The site on this target, an ATP-dependent protease from Verrucomicrobiota (possibly a single domain of it), posed a problem of mixed chemistry. It combined helices bearing aromatic and aliphatic side chains with strands where small hydrophobic residues lay among arginines and histidines. A binder had to cover the greasy patches while accommodating the polar groups around them. Every structure and effect described here was computed from predicted complexes, and none was measured.

Target sequence: MSGIHIPELCGAILLPDTVLFPHGALPLHIFEDRYREMLEDALESDCMICVGTLLEEESNNYAQCVNPIGTVGLIRTSREMEDGRSNLVLHGVYRVRFSAWPGGKNYPYAHIVPMSADPFPSDKGPAMAKKLRGKVNEVLTVFPEEVKREINLVLDRAQCEPAILADAISQQFVQDPEVRLQLLGEPAIDARYEILFRYLTQIRENWQQN

Starting design, a 72-residue minibinder with three helices: MSRKFNREQKKILYSILMQALAEAFYESEDEEEEEIKDELFDLLVIRSKEEFADYLDENDGELKELFEKLLR

Predicted structure:
């Protein structure tokens, strides 16, 4: 069997202030009728749905109200309740560009194209990862040992690839919606590292001033 | 804990707990664990980040219990 194939057309759940990064996990509670239908369709096909971020109040002009970059996710599992609502977890697979919204479904439905990443220079990767992990450790000093242990397990698994490490830190630590969208839309992996380093430095400095 | 977390720190904790919930959600070994996971799903996913921040303010001791339930 070949690897994971993403579809050319995919349903999208549209959420304010929510960004799923590749390899991230996003628990979702599905209650709206249109999204229940989307979930049912996805489970009968590729088990994939996208997360799209609303930039303003939703309208039928999705190209205007949805961030052009989102993430296609794989439904790892779903559990339907007796009343038809569902709990599920999406596993982020790839950044995608929403290239068109052709309609024809009762839910947001997009033509998606995988977003390419610019290569990270291999000789700089270990040093930049060490520097970024050091800043994460400074941020973690305010949290209990249980939190630190959980985060280090996640980051140790992610450190196998520069892009995976950056996305793991983005998913866990970046709470500013504009910065999350900036990181999602940034094709250059070393630029993602620089954004993350500045962000983590700034939040840690802000905590020290109080 | 001797000090309350500020709002940004609570959102980071929320993100960490959401990841832990996601990892725990699929590995159920018995009915008691499944019920606990459903309760945590209601608490973490159905509530907004803002409601979670308020929950932490009102329930100082429960953060450690949440992690213990999720990290077994």
């Amino acid at each position: 069997m070949s690897g994971i194939h993403i579809p050319e057309l995919c349903g999208a759940i549209l959420l304010p202030d929510t960004v799923l990064f590749p390899h991230g996990a996003l628990p979702l509670h599905i209650f709206e009728d249109r999204y229940r239908e989307m979930l049912e369709d996805a489970l009968e096909s590729d088990c994939m749905i996208c997360v799209g971020t609303l930039l303003e109040e939703e309208s039928n002009n999705y190209a205007q109200c949805v961030n052009p970059i989102g993430t296609v996710g794989l439904i790892r599992t779903s559990r339907e309740m007796e009343d038809g609502r569902s709990n599920l977890v999406l596993h982020g697979v790839y950044r995608v560009r929403f290239s068109a919204w052709p309609g024809g479904k009762n839910y947001p439905y997009a033509h998606i194209v995988p977003m390419s990443a610019d290569p990270f220079p291999s000789d700089k990767g270990p040093a930049m990862a060490k520097k970024l992990r050091g800043k994460v450790n400074e941020v973690l000093t305010v949290f209990p040992e249980e939190v630190k242990r959980e985060i280090n397990l996640v980051l140790d698994r992610a450190q196998c690839e520069p892009a995976i490490l950056a996305d793991a830190i983005s998913q866990q630590f970046v709470q500013d919606p504009e910065v999350r969208l900036q990181l999602l839309g940034e094709p250059a992996i070393d630029a993602r590292y620089e954004i993350l380093f500045r962000y983590l430095t700034q939040i840690r400095e802000n905590w020290q001033q109080n | 804990m001797s000090r309350k977390f500020n709002r940004e720190q609570k959102k980071i904790l929320y993100s960490i707990l959401m990841q832990a919930l996601a990892e725990a959600f699929y590995e159920s070994e018995d009915e008691e664990e499944e019920e606990i996971k459903d309760e945590l799903f209601d608490l973490l996913v159905i509530r907004s980040k803002e409601e979670f921040a308020d929950y932490l303010d009102e329930n100082d001791g429960e953060l450690k219990e949440l992690f213990e339930k999720l990290l077994r």

The first trial was L21I/F41Q. The binder's Leu21, in helix 1, had touched target Pro27, and its Phe41, in helix 2, had lain against Pro27, Leu28, His29 and Asn87. With the pair applied, predicted binding stayed flat, and neither change was kept. Ile21 made no lasting contact, and Gln41 met target Arg79 instead. Helix 1 picked up contacts elsewhere, including a hydrogen bond to the backbone of target His23, which may have offset the lost packing.

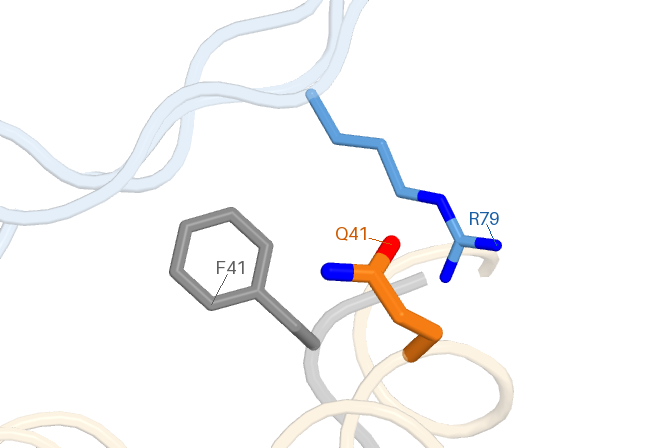
F41Q beside target Arg79, with the old binder overlaid on the new pose; in the close-ups, the old side chain is gray, the new one orange and target residues blue. Each close-up shows one of several predicted models, with close polar atoms joined by dashes; a bond that most other predictions lack is treated as absent in the text.

Trial 2, E34L, replaced a helix 2 glutamate that formed a salt bridge with target Arg79. The takeaway was that modelled binding held steady, so Glu34 remained. Leucine rested against the same arginine. The bridge was probably dispensable, perhaps because the binder's Asp38 also paired with that charge.

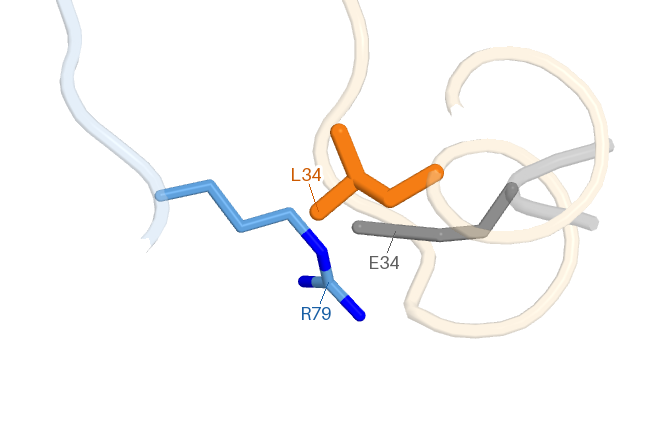
E34L with target Arg79.

Trial 3 was E8M, in helix 1, where Glu8 had hydrogen-bonded to target Tyr199 and Trp207 and touched Ile203. On this binder, the change left expected binding level with the best design so far, and it was set aside. Met8 lay against target Gln175 instead. Hydrogen bonds that compete with water often bring little net benefit, which might explain the even exchange.

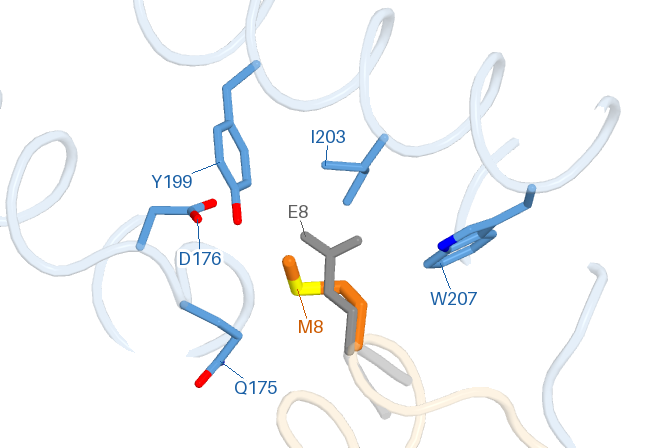
E8M with target Gln175, Tyr199, Ile203 and Trp207.

Trial 4, E8V/L63F, removed the same hydrogen bonds and enlarged the binder's Leu63, a helix 3 residue with no regular target contact. When these were introduced, the predicted complex was about as tight as before, and both were dropped. Val8 only grazed target Gln175, Ile203 and Trp207, while Phe63 stayed off the interface. Again, the bonds made by Glu8 appeared expendable.

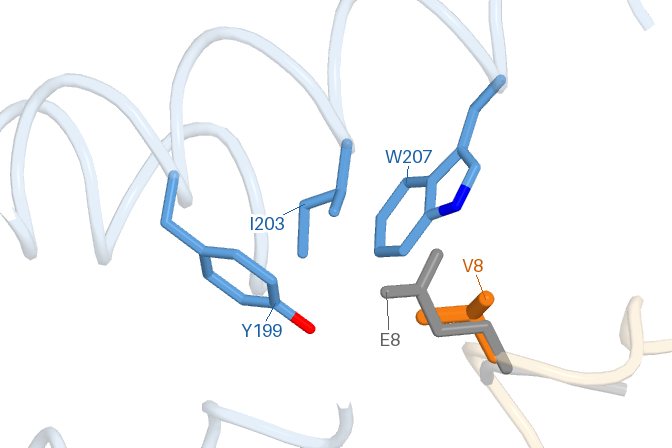
E8V with target Tyr199, Ile203 and Trp207.

In trial 5, Q9V altered a helix 1 glutamine nestled against target Val142, Phe143 and Trp207. Carrying it, the binder was essentially unchanged in predicted binding, so Gln9 stayed. Valine reached the same residues, suggesting that this spot called for nonpolar contact, which the carbons of glutamine already supplied.

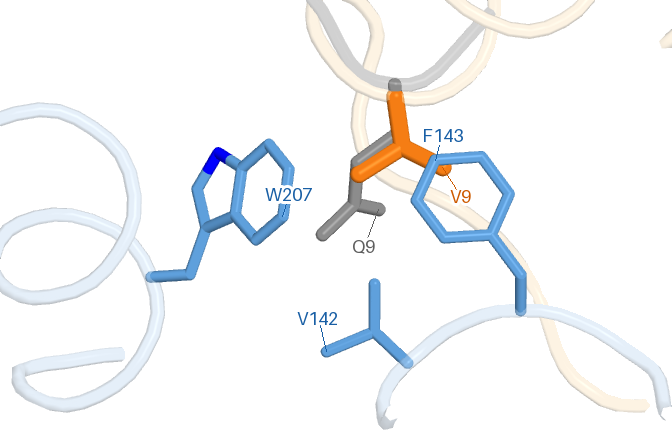
Q9V with target Val142, Phe143 and Trp207.

Trial 6 tested K49R in helix 3, where the lysine had donated a hydrogen bond to target Gln175. With arginine there, computed binding stayed flat, and the change was not retained. Arg49 preserved that bond and added one to the backbone of target Asp17, but it also sat near target Arg180. Repulsion between the positive charges may have cancelled the benefit.

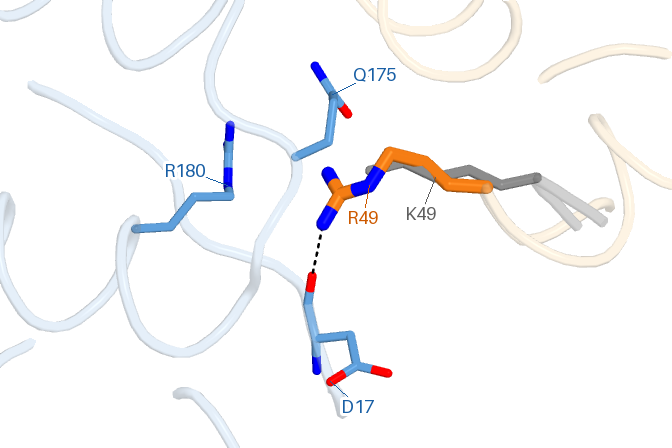
K49R with target Asp17, Gln175 and Arg180.

Trial 7, F25L, shrank a helix 1 side chain that covered Thr77, Asn87 and Val89 on the target's strands. The upshot was that predicted binding held steady, and Phe25 remained. Leu25 touched only target Val89, so the wider reach of the ring seemed to add little.

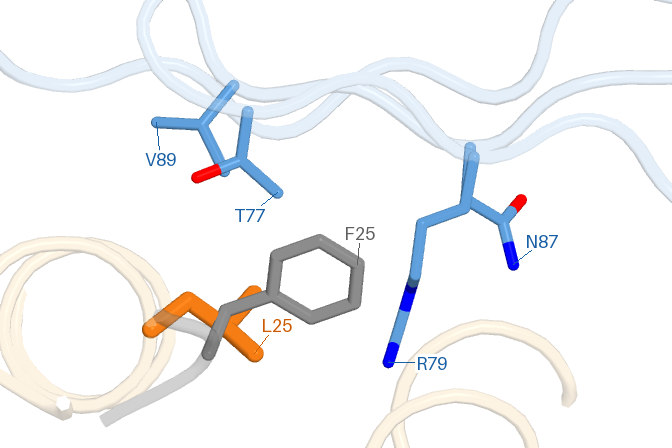
F25L with target Thr77, Arg79, Asn87 and Val89.

Trial 8 was F67K, at a helix 3 position that leaned on target Val147. It left modelled binding level with the best design so far and was discarded. Lys67 merely brushed target Glu146 and Val147. It formed no salt bridge, and the phenylalanine's contact was apparently a minor one.

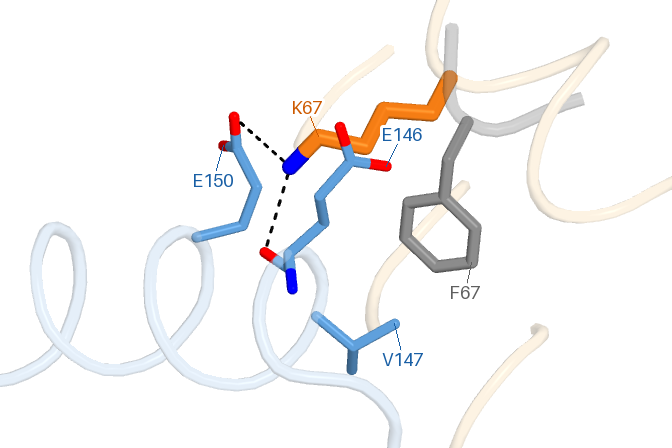
F67K with target Glu146, Val147 and Glu150.

Trial 9, E34W/F41S, changed helix 2 at both Glu34, the partner of target Arg79, and Phe41, which covered target Pro27, Leu28, His29 and Asn87. When the pair was introduced, the predicted complex was no different in strength, and the starting design still stood. Neither new residue held a contact with the target. As in the first trial, the binder's Ile16 gained packing and its Gln19 bonded to the backbone of target His23, so helix 1 may have compensated.

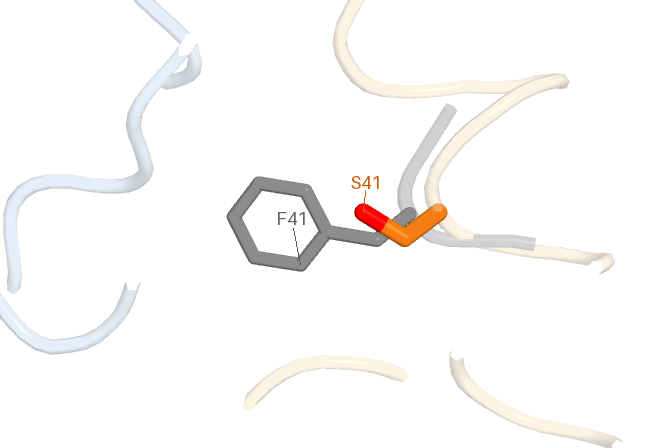
F41S, with the old binder overlaid on the new pose and no target residue near enough to draw.

Trial 10 was I12Y/L71V. Ile12, in helix 1, sat among target Phe143, Phe173, Gln175 and Trp207, and Leu71, in the binder's tail, touched target Glu150. Carrying both changes, the binder was impaired in predicted binding, and they were rejected. Tyr12 kept its neighbors, reached target Ile203 and bonded to the Phe173 backbone, while Val71 still met Glu150. The binder's Glu8 lost its contacts, hinting that the ring crowded this pocket. Yet replacing Glu8 had been harmless, so that loss alone was an unlikely cause, and a contribution from Val71 could not be excluded.

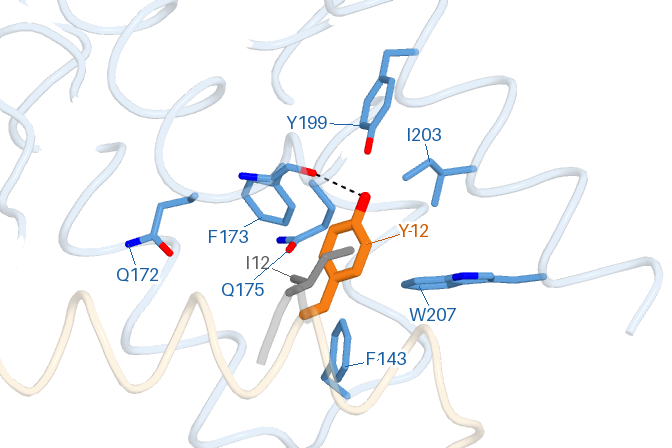
I12Y with target Phe143, Phe173, Gln175 and Trp207.

Trial 11, K11M, replaced a helix 1 lysine that lay along target Gln175. With it applied, predicted binding went up, and this became the best design so far. Met11 kept the contact, while in helix 3 the binder's Leu63 and Lys64 reached target Pro144 and Glu146, and Lys49 lost its bond to Gln175. Methionine plausibly offered similar packing without a charge to strip of water.

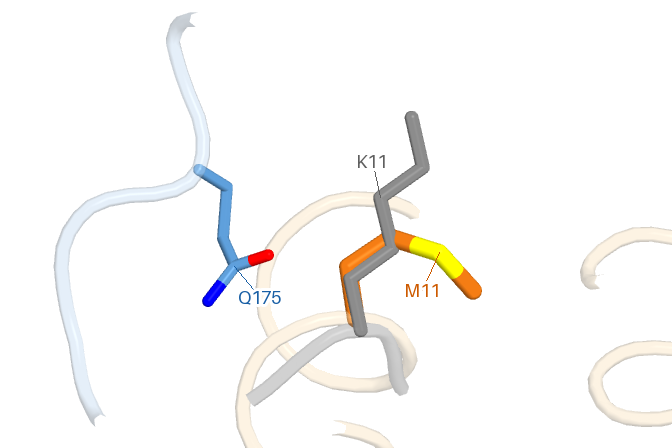
K11M with target Gln175.

Trial 12 added Q9K/Q19E, both in helix 1. Gln9 had touched target Val142, Phe143 and Trp207, and Gln19 now bonded to the backbone of target Ala25 and rested on Gln172. The result was that expected binding deteriorated, so neither was kept. Lys9 bonded to the Val142 backbone and still touched Phe143, but left Trp207. Glu19 traded its backbone bond for one to Gln172. Either a charge beside the hydrophobic patch or the loss of a hydrogen-bond donor at 19 could have been responsible.

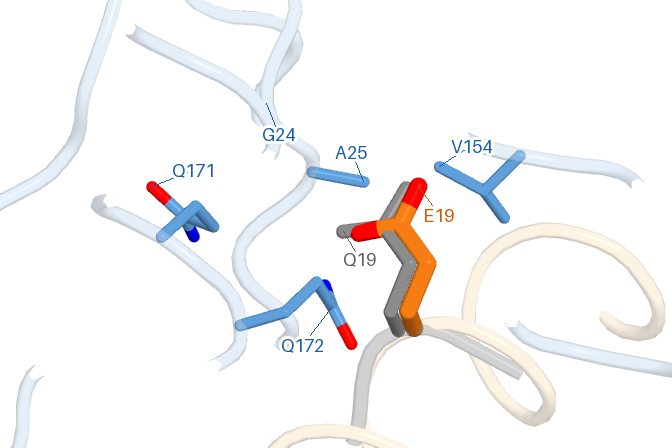
Q19E with target Gly24, Ala25, Gln171 and Gln172.

Trial 13 was Y26E, in helix 1, where the tyrosine lay against target Arg76. On this binder, the change raised predicted binding above the best design so far, and it joined K11M. Glu26 made only a glancing contact with target Thr77, so the contacts did not explain the gain. Longer-range attraction to Arg76 was one possibility.

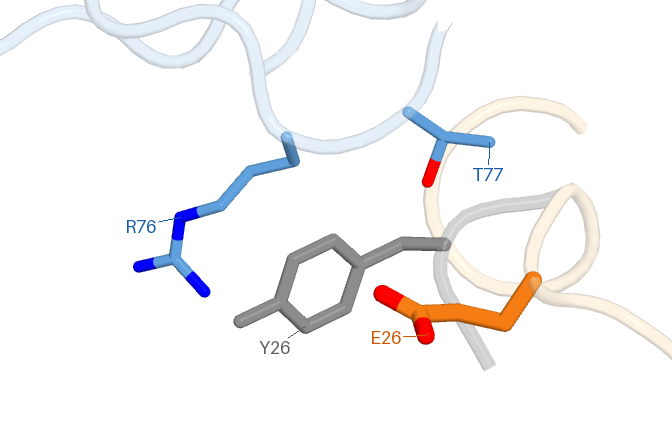
Y26E with target Arg76 and Thr77.

Trial 14, Q19R/L71F, revisited the binder's Gln19, still engaging target Ala25 and Gln172, and Leu71, by then scarcely reaching target Glu150. When these were introduced, the modelled complex was tighter, and both were carried forward. Arg19 hydrogen-bonded to the backbone of target His23 and stayed against Gln172, despite the like charge of target Arg157 nearby. Phe71 spread over target Glu146, Val147 and Glu150. A long donor able to reach the backbone and a broader nonpolar surface were both plausible benefits, but the trial could not separate them.

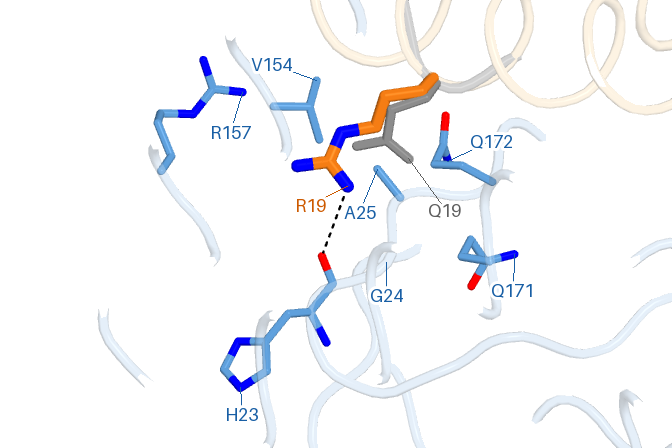
Q19R with target His23, Val154, Arg157 and Gln172.

Trial 15 was M18Q/F25I, in helix 1. Met18 had touched target Pro27, and Phe25 now spanned target Thr77, Arg79, Asn87, Leu88 and Val89. Carrying the pair, the binder was improved in predicted binding, and both were adopted. Gln18 still met Pro27, Ile25 kept just Thr77 and Val89, and the binder's Glu26 came against target Arg76. The helix may have settled more comfortably on the strands. Since leucine at 25 had made no difference earlier, smaller size alone was an unlikely explanation, and neither change could take sole credit.

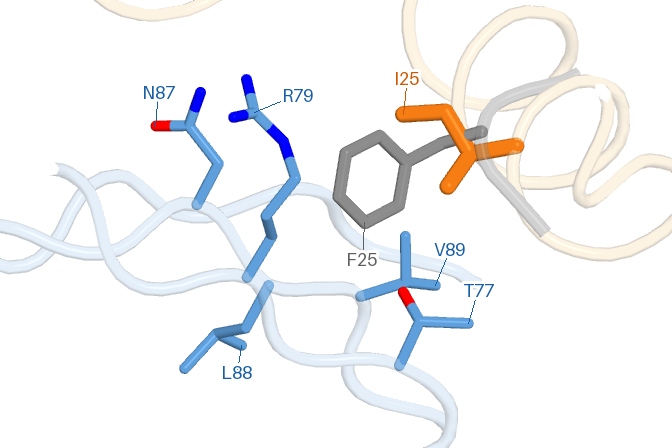
F25I with target Thr77, Arg79, Asn87 and Val89.

Trial 16, D38N/I46K, altered helix 2, where Asp38 formed a salt bridge with target Arg79 and Ile46 touched target His29. With these applied, predicted binding went down, and they were discarded. Asn38 only skimmed target Arg79 and Asn87, while Lys46 stayed against His29. Losing the remaining bridge to Arg79 was a likely cost, although the new positive charge beside the histidine could also have contributed.

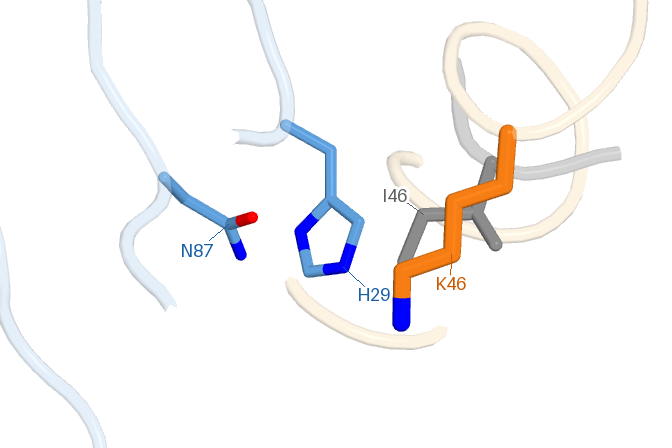
I46K with target His29 and Asn87.

The best design overall came from trial 15 and carried K11M/M18Q/Q19R/F25I/Y26E/L71F. Its predicted binding was far better than that of the start, and its interface was modelled with confidence. In that model, the binder's Glu26 also hydrogen-bonded to target His91, and its Glu23 paired with target Arg157.

Final design: MSRKFNREQKMILYSILQRALAEAIEESEDEEEEEIKDELFDLLVIRSKEEFADYLDENDGELKELFEKLFR

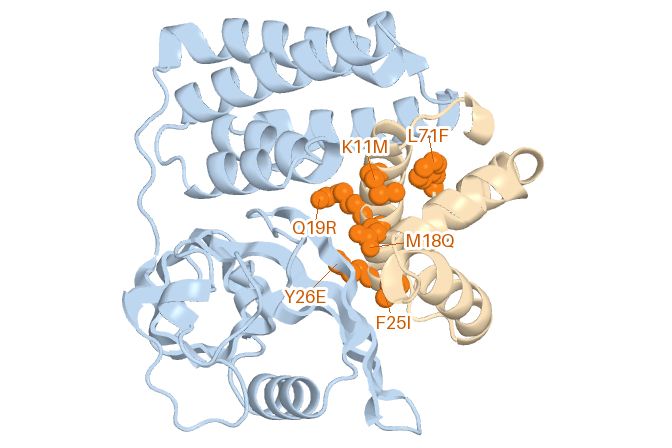
The whole final complex, with the target pale blue, the binder pale orange and side chains that differ from the start as orange spheres.

Taken together, the predictions favored an interface carried by helix 1. Its hydrophobic center had the binder's Ile12, Leu13 and Ile16 against target Phe143, Val147, Ile151, Phe173 and Trp207, though Leu13 and Ile16 were never varied. The clearest preferences, each from a single change, were methionine over lysine at binder position 11, beside target Gln175, and glutamate over tyrosine at 26, near target Arg76. Favored as pairs were a long hydrogen-bond donor at 19 with an aromatic residue at 71, and glutamine at 18 with a compact, branched side chain at 25, over target Val89. Binder positions 8, 34, 41, 49 and 67 tolerated the replacements tried. The combinations to avoid were a bulky ring at 12 with a smaller residue at 71, lysine at 9 with an acid at 19, and lysine at 46 with removal of the acid at 38 that faced target Arg79.